# Minibinder variants against a DUF192 domain-containing protein

The target was a DUF192 domain-containing protein from Pseudomonadota.

Target sequence: MLRILAAAALTLLAPPCSRGDAGAAEGAGTAKRVTLTIAGPKGSHEFRVEVAATADAQERGLMFRTDIPKDGGMLFAPYPPDGGPPKPAILWMKNTPSPLDILFIRPDHTIARIAENTVPFSETPIPSGEAVAAVLEINGGRANELGIDEGGKVTWESGPGESKAG

Starting binder sequence: MIIELNPAENEVAYGRLFAEGKRAMDRVRASGLSDAEKARRLDELKGKLAELAAGMRELGAYIVSQEILDFLKRV

The two are predicted to dock like this:
């Protein structure tokens, strides 16, 4: 059987719930990934990033993570996580072993500021400098390698299957 | 990871960002760009510093916010 296309007409593509995994994942720990594109002077650059959509996920960020794919990372969206208008954000590298580039994203989806190649484990606060609607963390040095700079356009789509999670 | 800072802590964090903005302006002044292009880029940086001052007011960081505004009057 090539696929389960027709027999499951009763379900609207909802993934089956695993009884054990849902409990182990702290109720909402399942990471979603989205394809994200950053426009730059040398063309568009594609990333596949996890989404931190809740306050708890945004507080954890990439803490303790040592296995970030080359063009992986984490998108903190929506920001603020509780709704409301865009506001300044502050990040740091506490408990974060991988150096990161932190891209602060305006409501119009342009890059407001990049904190490049941040220092692992640093507790020095890193402010956005203006009101933002999202934050993107990618591997440290990657923005420079690709020529990604302030003013670049960042776009992303809802991941497969979960477009309404907003 | 995202954190929240009290107003005094925001003064320190945003003061560092102000210093970065001033260094960016110094780099434009020291560049080989034409005078017209330098003026245009400096004007853009002034706009960013004004946004920084406004953002600091939203966070209760009034001291460095006012320092930025005073700096902008001098340049």
């Amino acid at each position: 059987m090539l696929r389960i296309l027709a027999a499951a007409a009763l379900t609207l593509l909802a993934p089956p719930c695993s009884r054990g995994d849902a409990g182990a994942a702290e109720g909402a720990g399942t990471a979603k990934r989205v394809t994200l594109t950053i426009a730059g002077p040398k063309g568009s650059h594609e990333f596949r990033v996890e989404v931190a959509a809740t306050a708890d996920a945004q507080e954890r960020g990439l803490m303790f993570r040592t296995d970030i794919p080359k063009d992986g990372g984490m998108l903190f969206a929506p920001y603020p996580p509780d709704g409301g208008p865009p506001k300044p954000a502050i990040l740091w590298m506490k408990n974060t072993p991988s150096p990161l580039d932190i891209l602060f994203i305006r409501p119009d989806h342009t890059i407001a500021r990049i904190a490049e190649n941040t220092v692992p484990f640093s507790e020095t606060p890193i402010p956005s400098g203006e009101a933002v609607a999202a934050v993107l963390e990618i591997n440290g040095g990657r923005a420079n390698e690709l020529g990604i700079d302030e003013g670049g356009k960042v776009t992303w789509e809802s991941g497969p299957g979960e477009s309404k999670a907003g | 990871m995202i954190i929240e800072l009290n107003p005094a802590e925001n003064e320190v964090a945003y003061g560092r960002l102000f210093a970065e903005g001033k260094r960016a302006m110094d780099r434009v002044r020291a560049s080989g760009l034409s005078d017209a292009e330098k003026a245009r880029r400096l004007d853009e940086l002034k706009g960013k510093l004004a946004e920084l001052a406004a953002g600091m007011r939203e966070l209760g960081a009034y001291i460095v916010s006012q320092e930025i505004l005073d700096f902008l009057k001098r340049v």

All structures and binding outcomes here were predicted by computation, and none was measured.

## N10S and L59K

The variant carrying N10S and L59K ranked worse than the starting design. Binder N10, in helix 1, had only grazed target I90, while L59, in helix 2, had rested against target P88. The variant could not be placed reliably on the target, so its contacts offered no explanation.

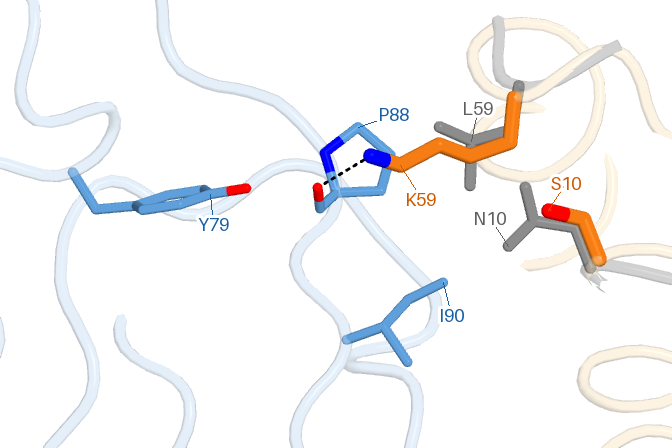
Binder mutations L59K and N10S near target Y79, P88 and I90, with old side chains in gray, new ones in orange and target residues in blue. Only one of the repeated predictions is pictured each time, with dashes for its possible hydrogen bonds; the description keeps to bonds found in a majority of the models.

## I3L and L59F

Together, I3L and L59F were predicted to diminish binding. Binder I3, in the N-terminal loop, had made a backbone hydrogen bond with target I90 and packed against I90, L91, W92 and P125. Both replacements were hydrophobic, so shape may have mattered, but the modelled complex was too uncertain to tell.

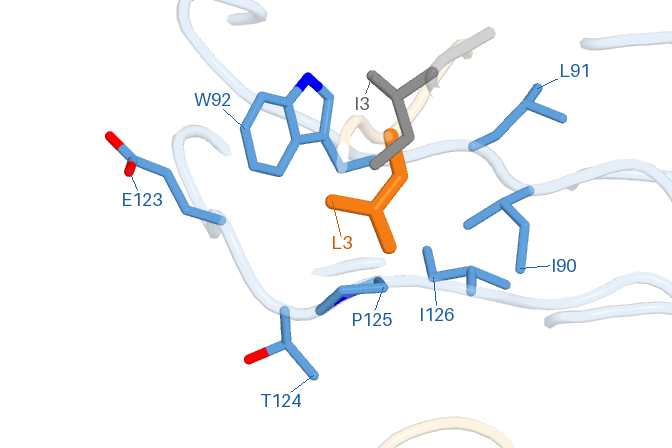
I3L overlaid on the earlier design's pose, near target I90, L91, W92 and P125.

## A13E and E20F

With A13E and E20F, the design ranked far worse. In binder helix 1, A13 had touched target P127 and E20 had formed a salt bridge with target R113. No dependable binding arrangement emerged, although a charge beside a nonpolar proline was one plausible cost.

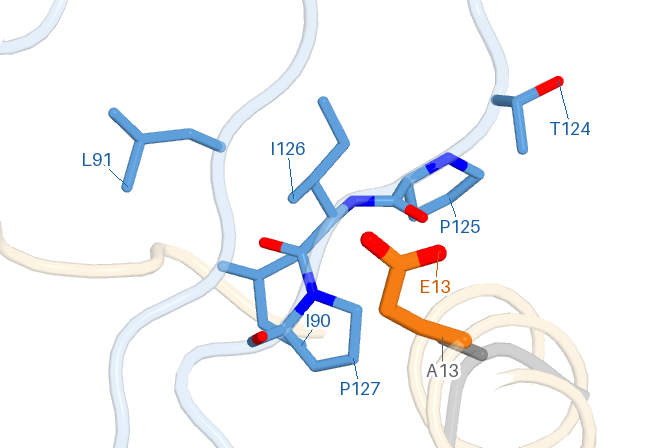
A13E overlaid on the earlier design's pose, near target I90, P125 and P127.

## L52Y

L52Y was predicted to boost binding greatly, and this variant became the running best. The tyrosine in helix 2 lay against target G129, as the leucine had. Binder Y14 gained a hydrogen bond to the G129 backbone while losing contact with target I90, and binder E58 reached target P88. Glycine leaves the backbone exposed, and a broad aromatic ring may have covered that surface better.

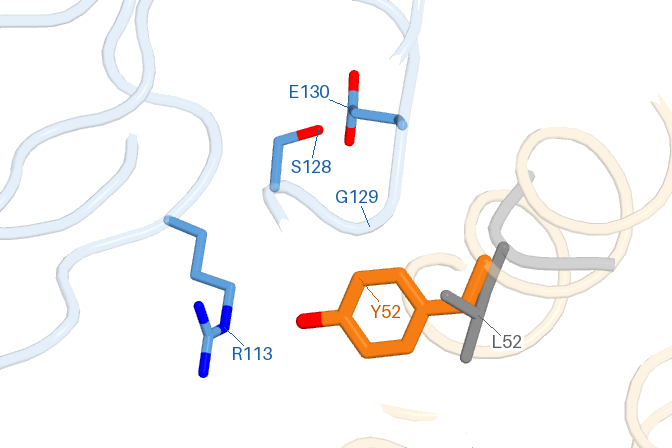
L52Y beside target R113, S128, G129 and E130.

## E44H and M56A

Adding E44H and M56A gave a variant that ranked far better, and both helix 2 mutations were carried forward with L52Y. Binder E44 had lacked a lasting partner, whereas H44 hydrogen-bonded to target E150. Position 56 made no consistent target contact before or after. Elsewhere, binder E58 gained packing against target K87, and binder L59 against target I90. Replacing an acid with a hydrogen-bond donor near E150 made chemical sense, but neither mutation was tested alone.

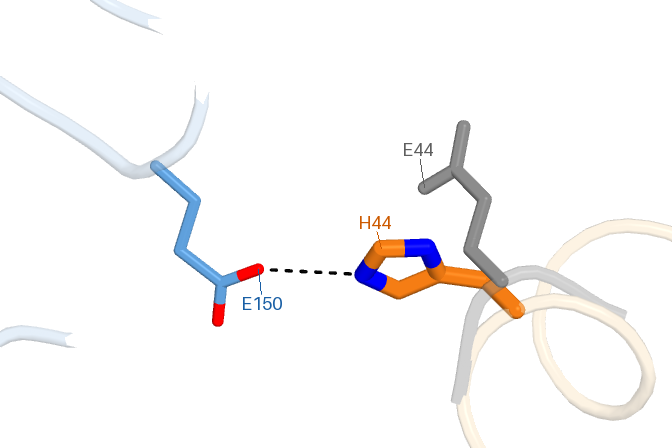
E44H with target E150.

## L59M

L59M was predicted to be tolerated, with little change in rank, and the running best kept leucine. Methionine touched the same target residues, P88 and I90, suggesting that either nonpolar side chain could cover this patch.

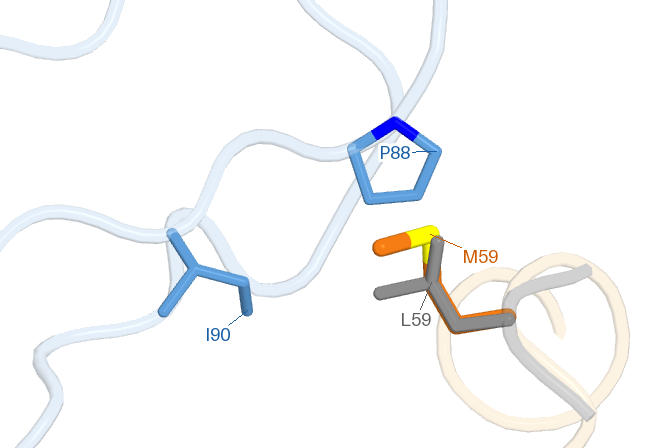
L59M beside target P88 and I90.

## M1V and L17Q

The combination of M1V and L17Q was predicted to be very damaging. At the binder's N-terminus, valine kept the backbone hydrogen bonds to target W92 and E137 but traded contact with K94 for R60 and G61. In helix 1, Q17 still touched target P127 but lost leucine's packing against R113. Either change could have contributed.

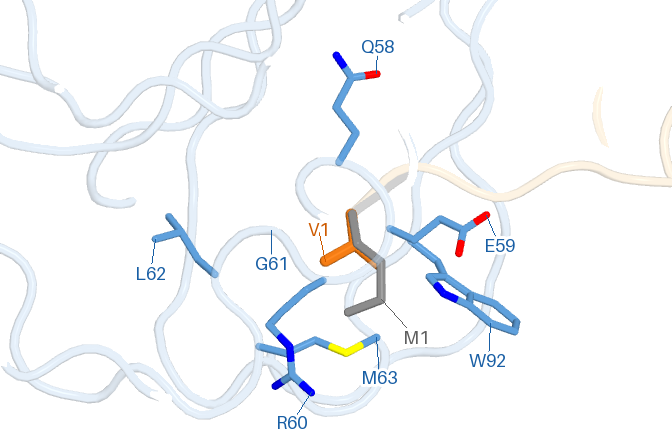
M1V near target E59, R60, G61, M63 and W92.

## I3E and E51P

I3E with E51P was expected to hurt binding. Binder E3 retained the backbone hydrogen bond to target I90 and contact with W92, but no longer packed against I90 or P125. Binder P51 still touched target E130 and removed a repulsion between like charges. Lost hydrophobic packing, or strain from a proline within helix 2, may have outweighed that relief.

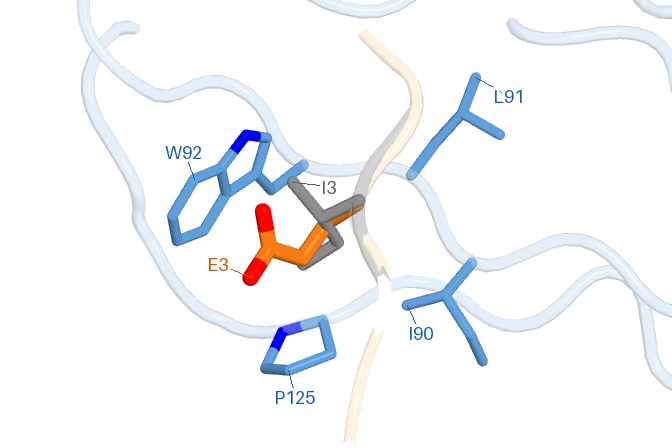
I3E with target I90, L91, W92 and P125.

## Y52R

Y52R ranked worse than the running best. Arginine stayed against target G129 but brought its positive charge near target R113. Binder E58 and L59 also lost their respective contacts with target K87 and I90. Charge repulsion and removal of the aromatic ring were both plausible causes.

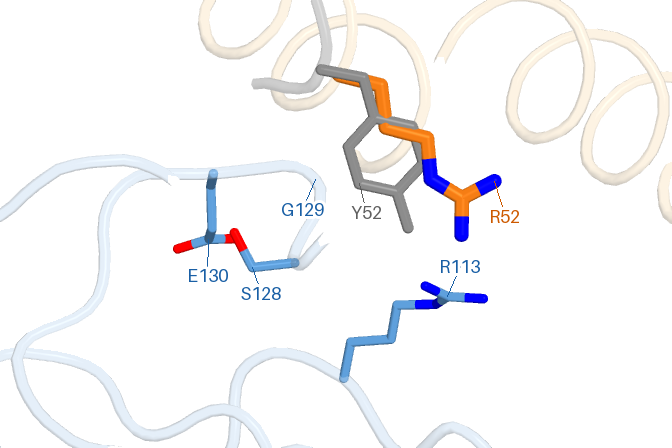
Y52R beside target R113, S128, G129 and E130.

## I3Y and Y14L

Pairing I3Y with Y14L was predicted to diminish binding sharply. Binder Y3 kept its backbone hydrogen bond and touched target W92, but gave up packing against I90 and P125. In helix 1, L14 held only target P127. Lacking tyrosine's reach and hydroxyl group, it neither touched nor hydrogen-bonded to target G129. The two effects could not be separated.

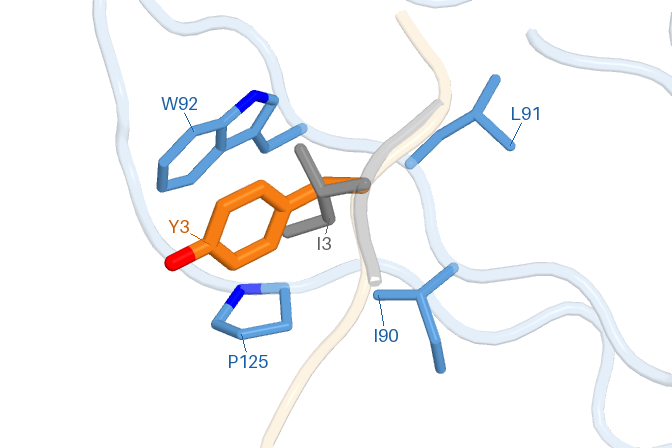
I3Y with target I90, L91, W92 and P125.

## L17Q and E58V

The variant with L17Q and E58V ranked worse. Binder Q17 again kept target P127 and lost R113, while the shorter V58 in helix 2 kept target P88 and lost K87. Both glutamine variants fitted a preference for leucine at position 17, though each carried a second mutation.

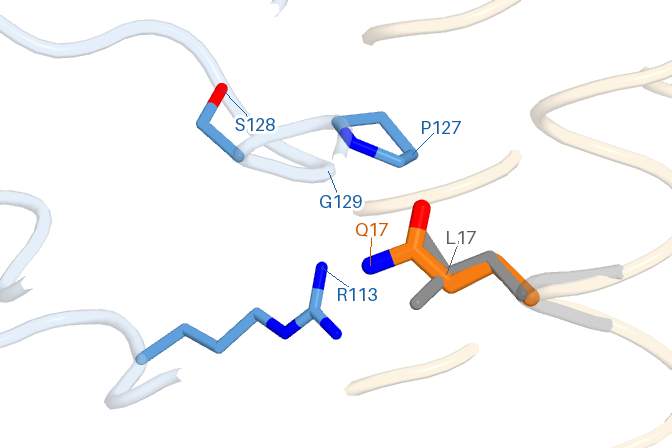
L17Q near target R113, P127, S128 and G129.

## L17Y and K48H

L17Y plus K48H was predicted to be very harmful. Binder Y17 added a hydrogen bond to target R113 and contact with G129, but binder A13 came away from target P127. In helix 2, H48 replaced lysine's salt bridge to target E150 with a hydrogen bond. Crowding by the ring or loss of the charge pair may have outweighed the new contacts.

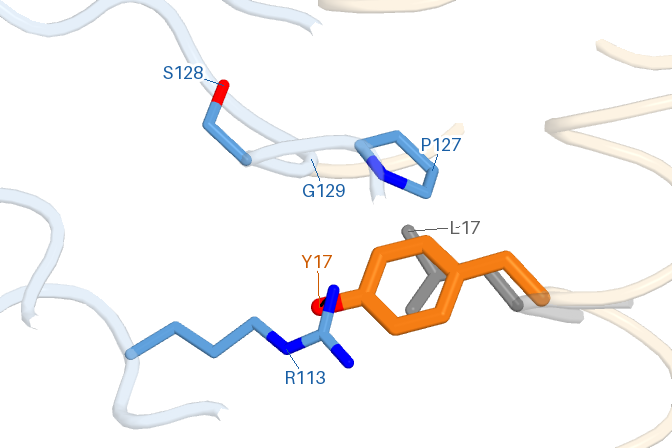
L17Y near target R113, P127, S128 and G129.

## L5R

L5R was expected to hurt binding. Leucine in the binder's N-terminal loop had nestled against target I90 and P125, whereas arginine touched W92 instead. The salt bridge from binder E4 to target K87 also disappeared. The nonpolar patch probably suited a compact hydrophobic residue better than a long, charged one.

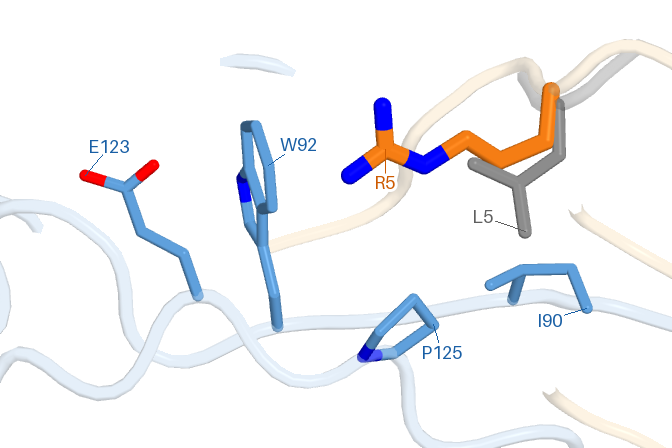
L5R with target I90, W92, E123 and P125.

## A13M

A13M ranked worse. Methionine kept contact with target P127 and reached I90, but binder Y14 lost target P127, binder L17 lost target R113, and binder M1 lost its hydrogen bond to target E137. The small alanine may have let helix 1 sit closer to the target.

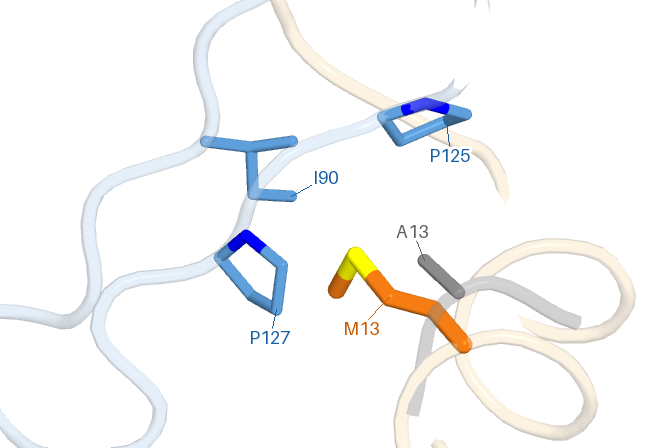
A13M beside target I90, P125 and P127.

## E58R

E58R was predicted to be harmless but offered no clear gain, so it was not kept. Arginine preserved packing against target K87 and P88 and added a hydrogen bond to the P86 backbone. The sign of the charge seemed to matter little here.

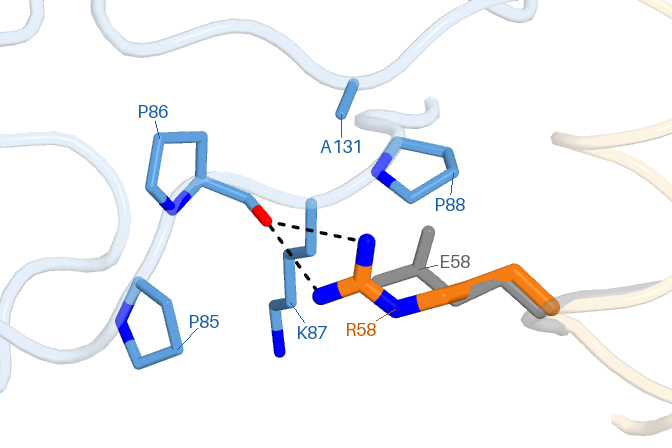
E58R near target P86, K87 and P88.

## E20D

E20D left the ranking about level, and the running best kept glutamate. The shorter aspartate lost the salt bridge to target R113, and binder M1 lost its hydrogen bond to target E137. Neither interaction appeared essential.

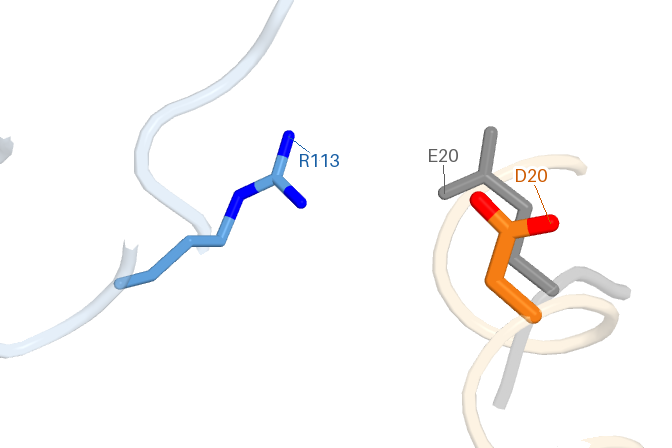
E20D with target R113.

## I2R and E4D

I2R and E4D together ranked about the same as the running best and were not retained. Binder R2 kept the backbone hydrogen bond with target Q58 and lost contact with L91, but gained a salt bridge to E59 and a hydrogen bond to the A55 backbone. Binder D4 lost the salt bridge to target K87 and sat near the like-charged E59. Gains and losses may have balanced.

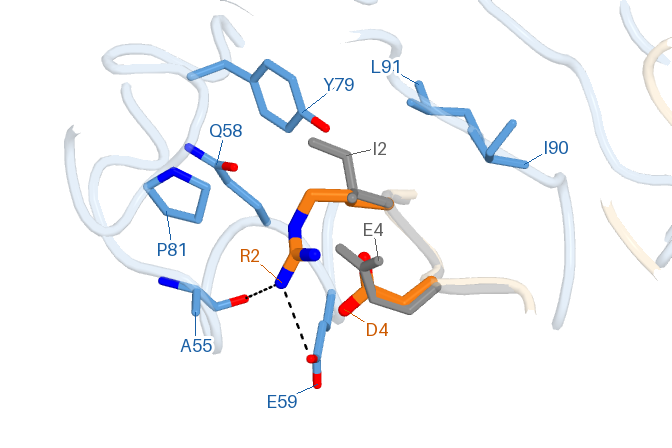
I2R and E4D near target A55, Q58, E59, Y79 and L91.

## I2R

Alone, I2R was predicted to be tolerated, leaving the running best unchanged. Arginine again bonded to target A55 and E59 and left L91, while still packing against F76 and Y79. Its long aliphatic stem may have partly stood in for isoleucine. The similar outcome suggested that E4D had mattered little.

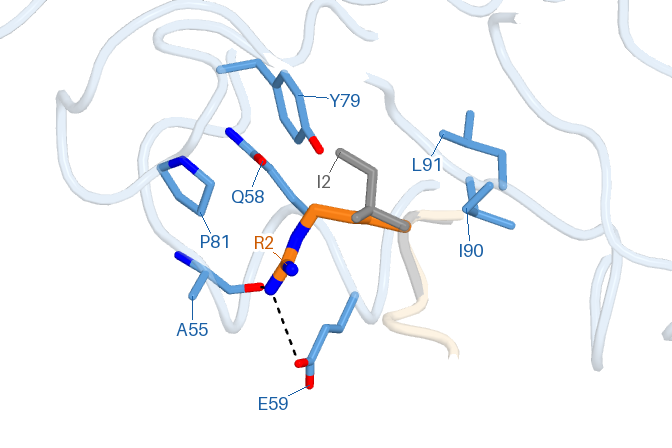
I2R near target A55, Q58, E59, Y79 and P81.

## The overall best design

The best design carried E44H, L52Y and M56A and ranked far better than the start, with a confidently predicted interface.

Final binder sequence: MIIELNPAENEVAYGRLFAEGKRAMDRVRASGLSDAEKARRLDHLKGKLAEYAAGARELGAYIVSQEILDFLKRV

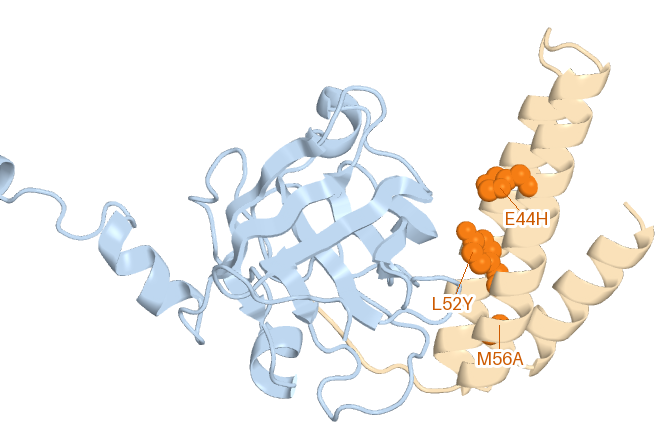
The final complex, with the target in pale blue, the binder in pale orange and the E44H, L52Y and M56A side chains as orange spheres.

## What this target wants from a binder

The predictions favored an N-terminal loop in which binder residues 1 to 3 made backbone hydrogen bonds with target W92, Q58 and I90. Aliphatic I3 and L5 covered target I90 and P125, while binder position 2 accepted isoleucine or arginine. In helix 1, they favored a small A13 against target P127. Binder Y14 and L17 also appeared useful there, although the evidence for them, as for M1 and I3, came from paired mutations.

In helix 2, the clearest single gain was aromatic Y52 against target G129. Binder H44, introduced together with A56, joined K48 as a polar partner for target E150, and leucine or methionine at position 59 suited target P88 and I90. Binder positions 4, 20 and 58 tolerated the charged replacements tried.

The predictions argued against arginine at binder positions 5 and 52 and extra bulk at 13. Less certainly, they discouraged replacing binder I3, Y14, L17 or K48.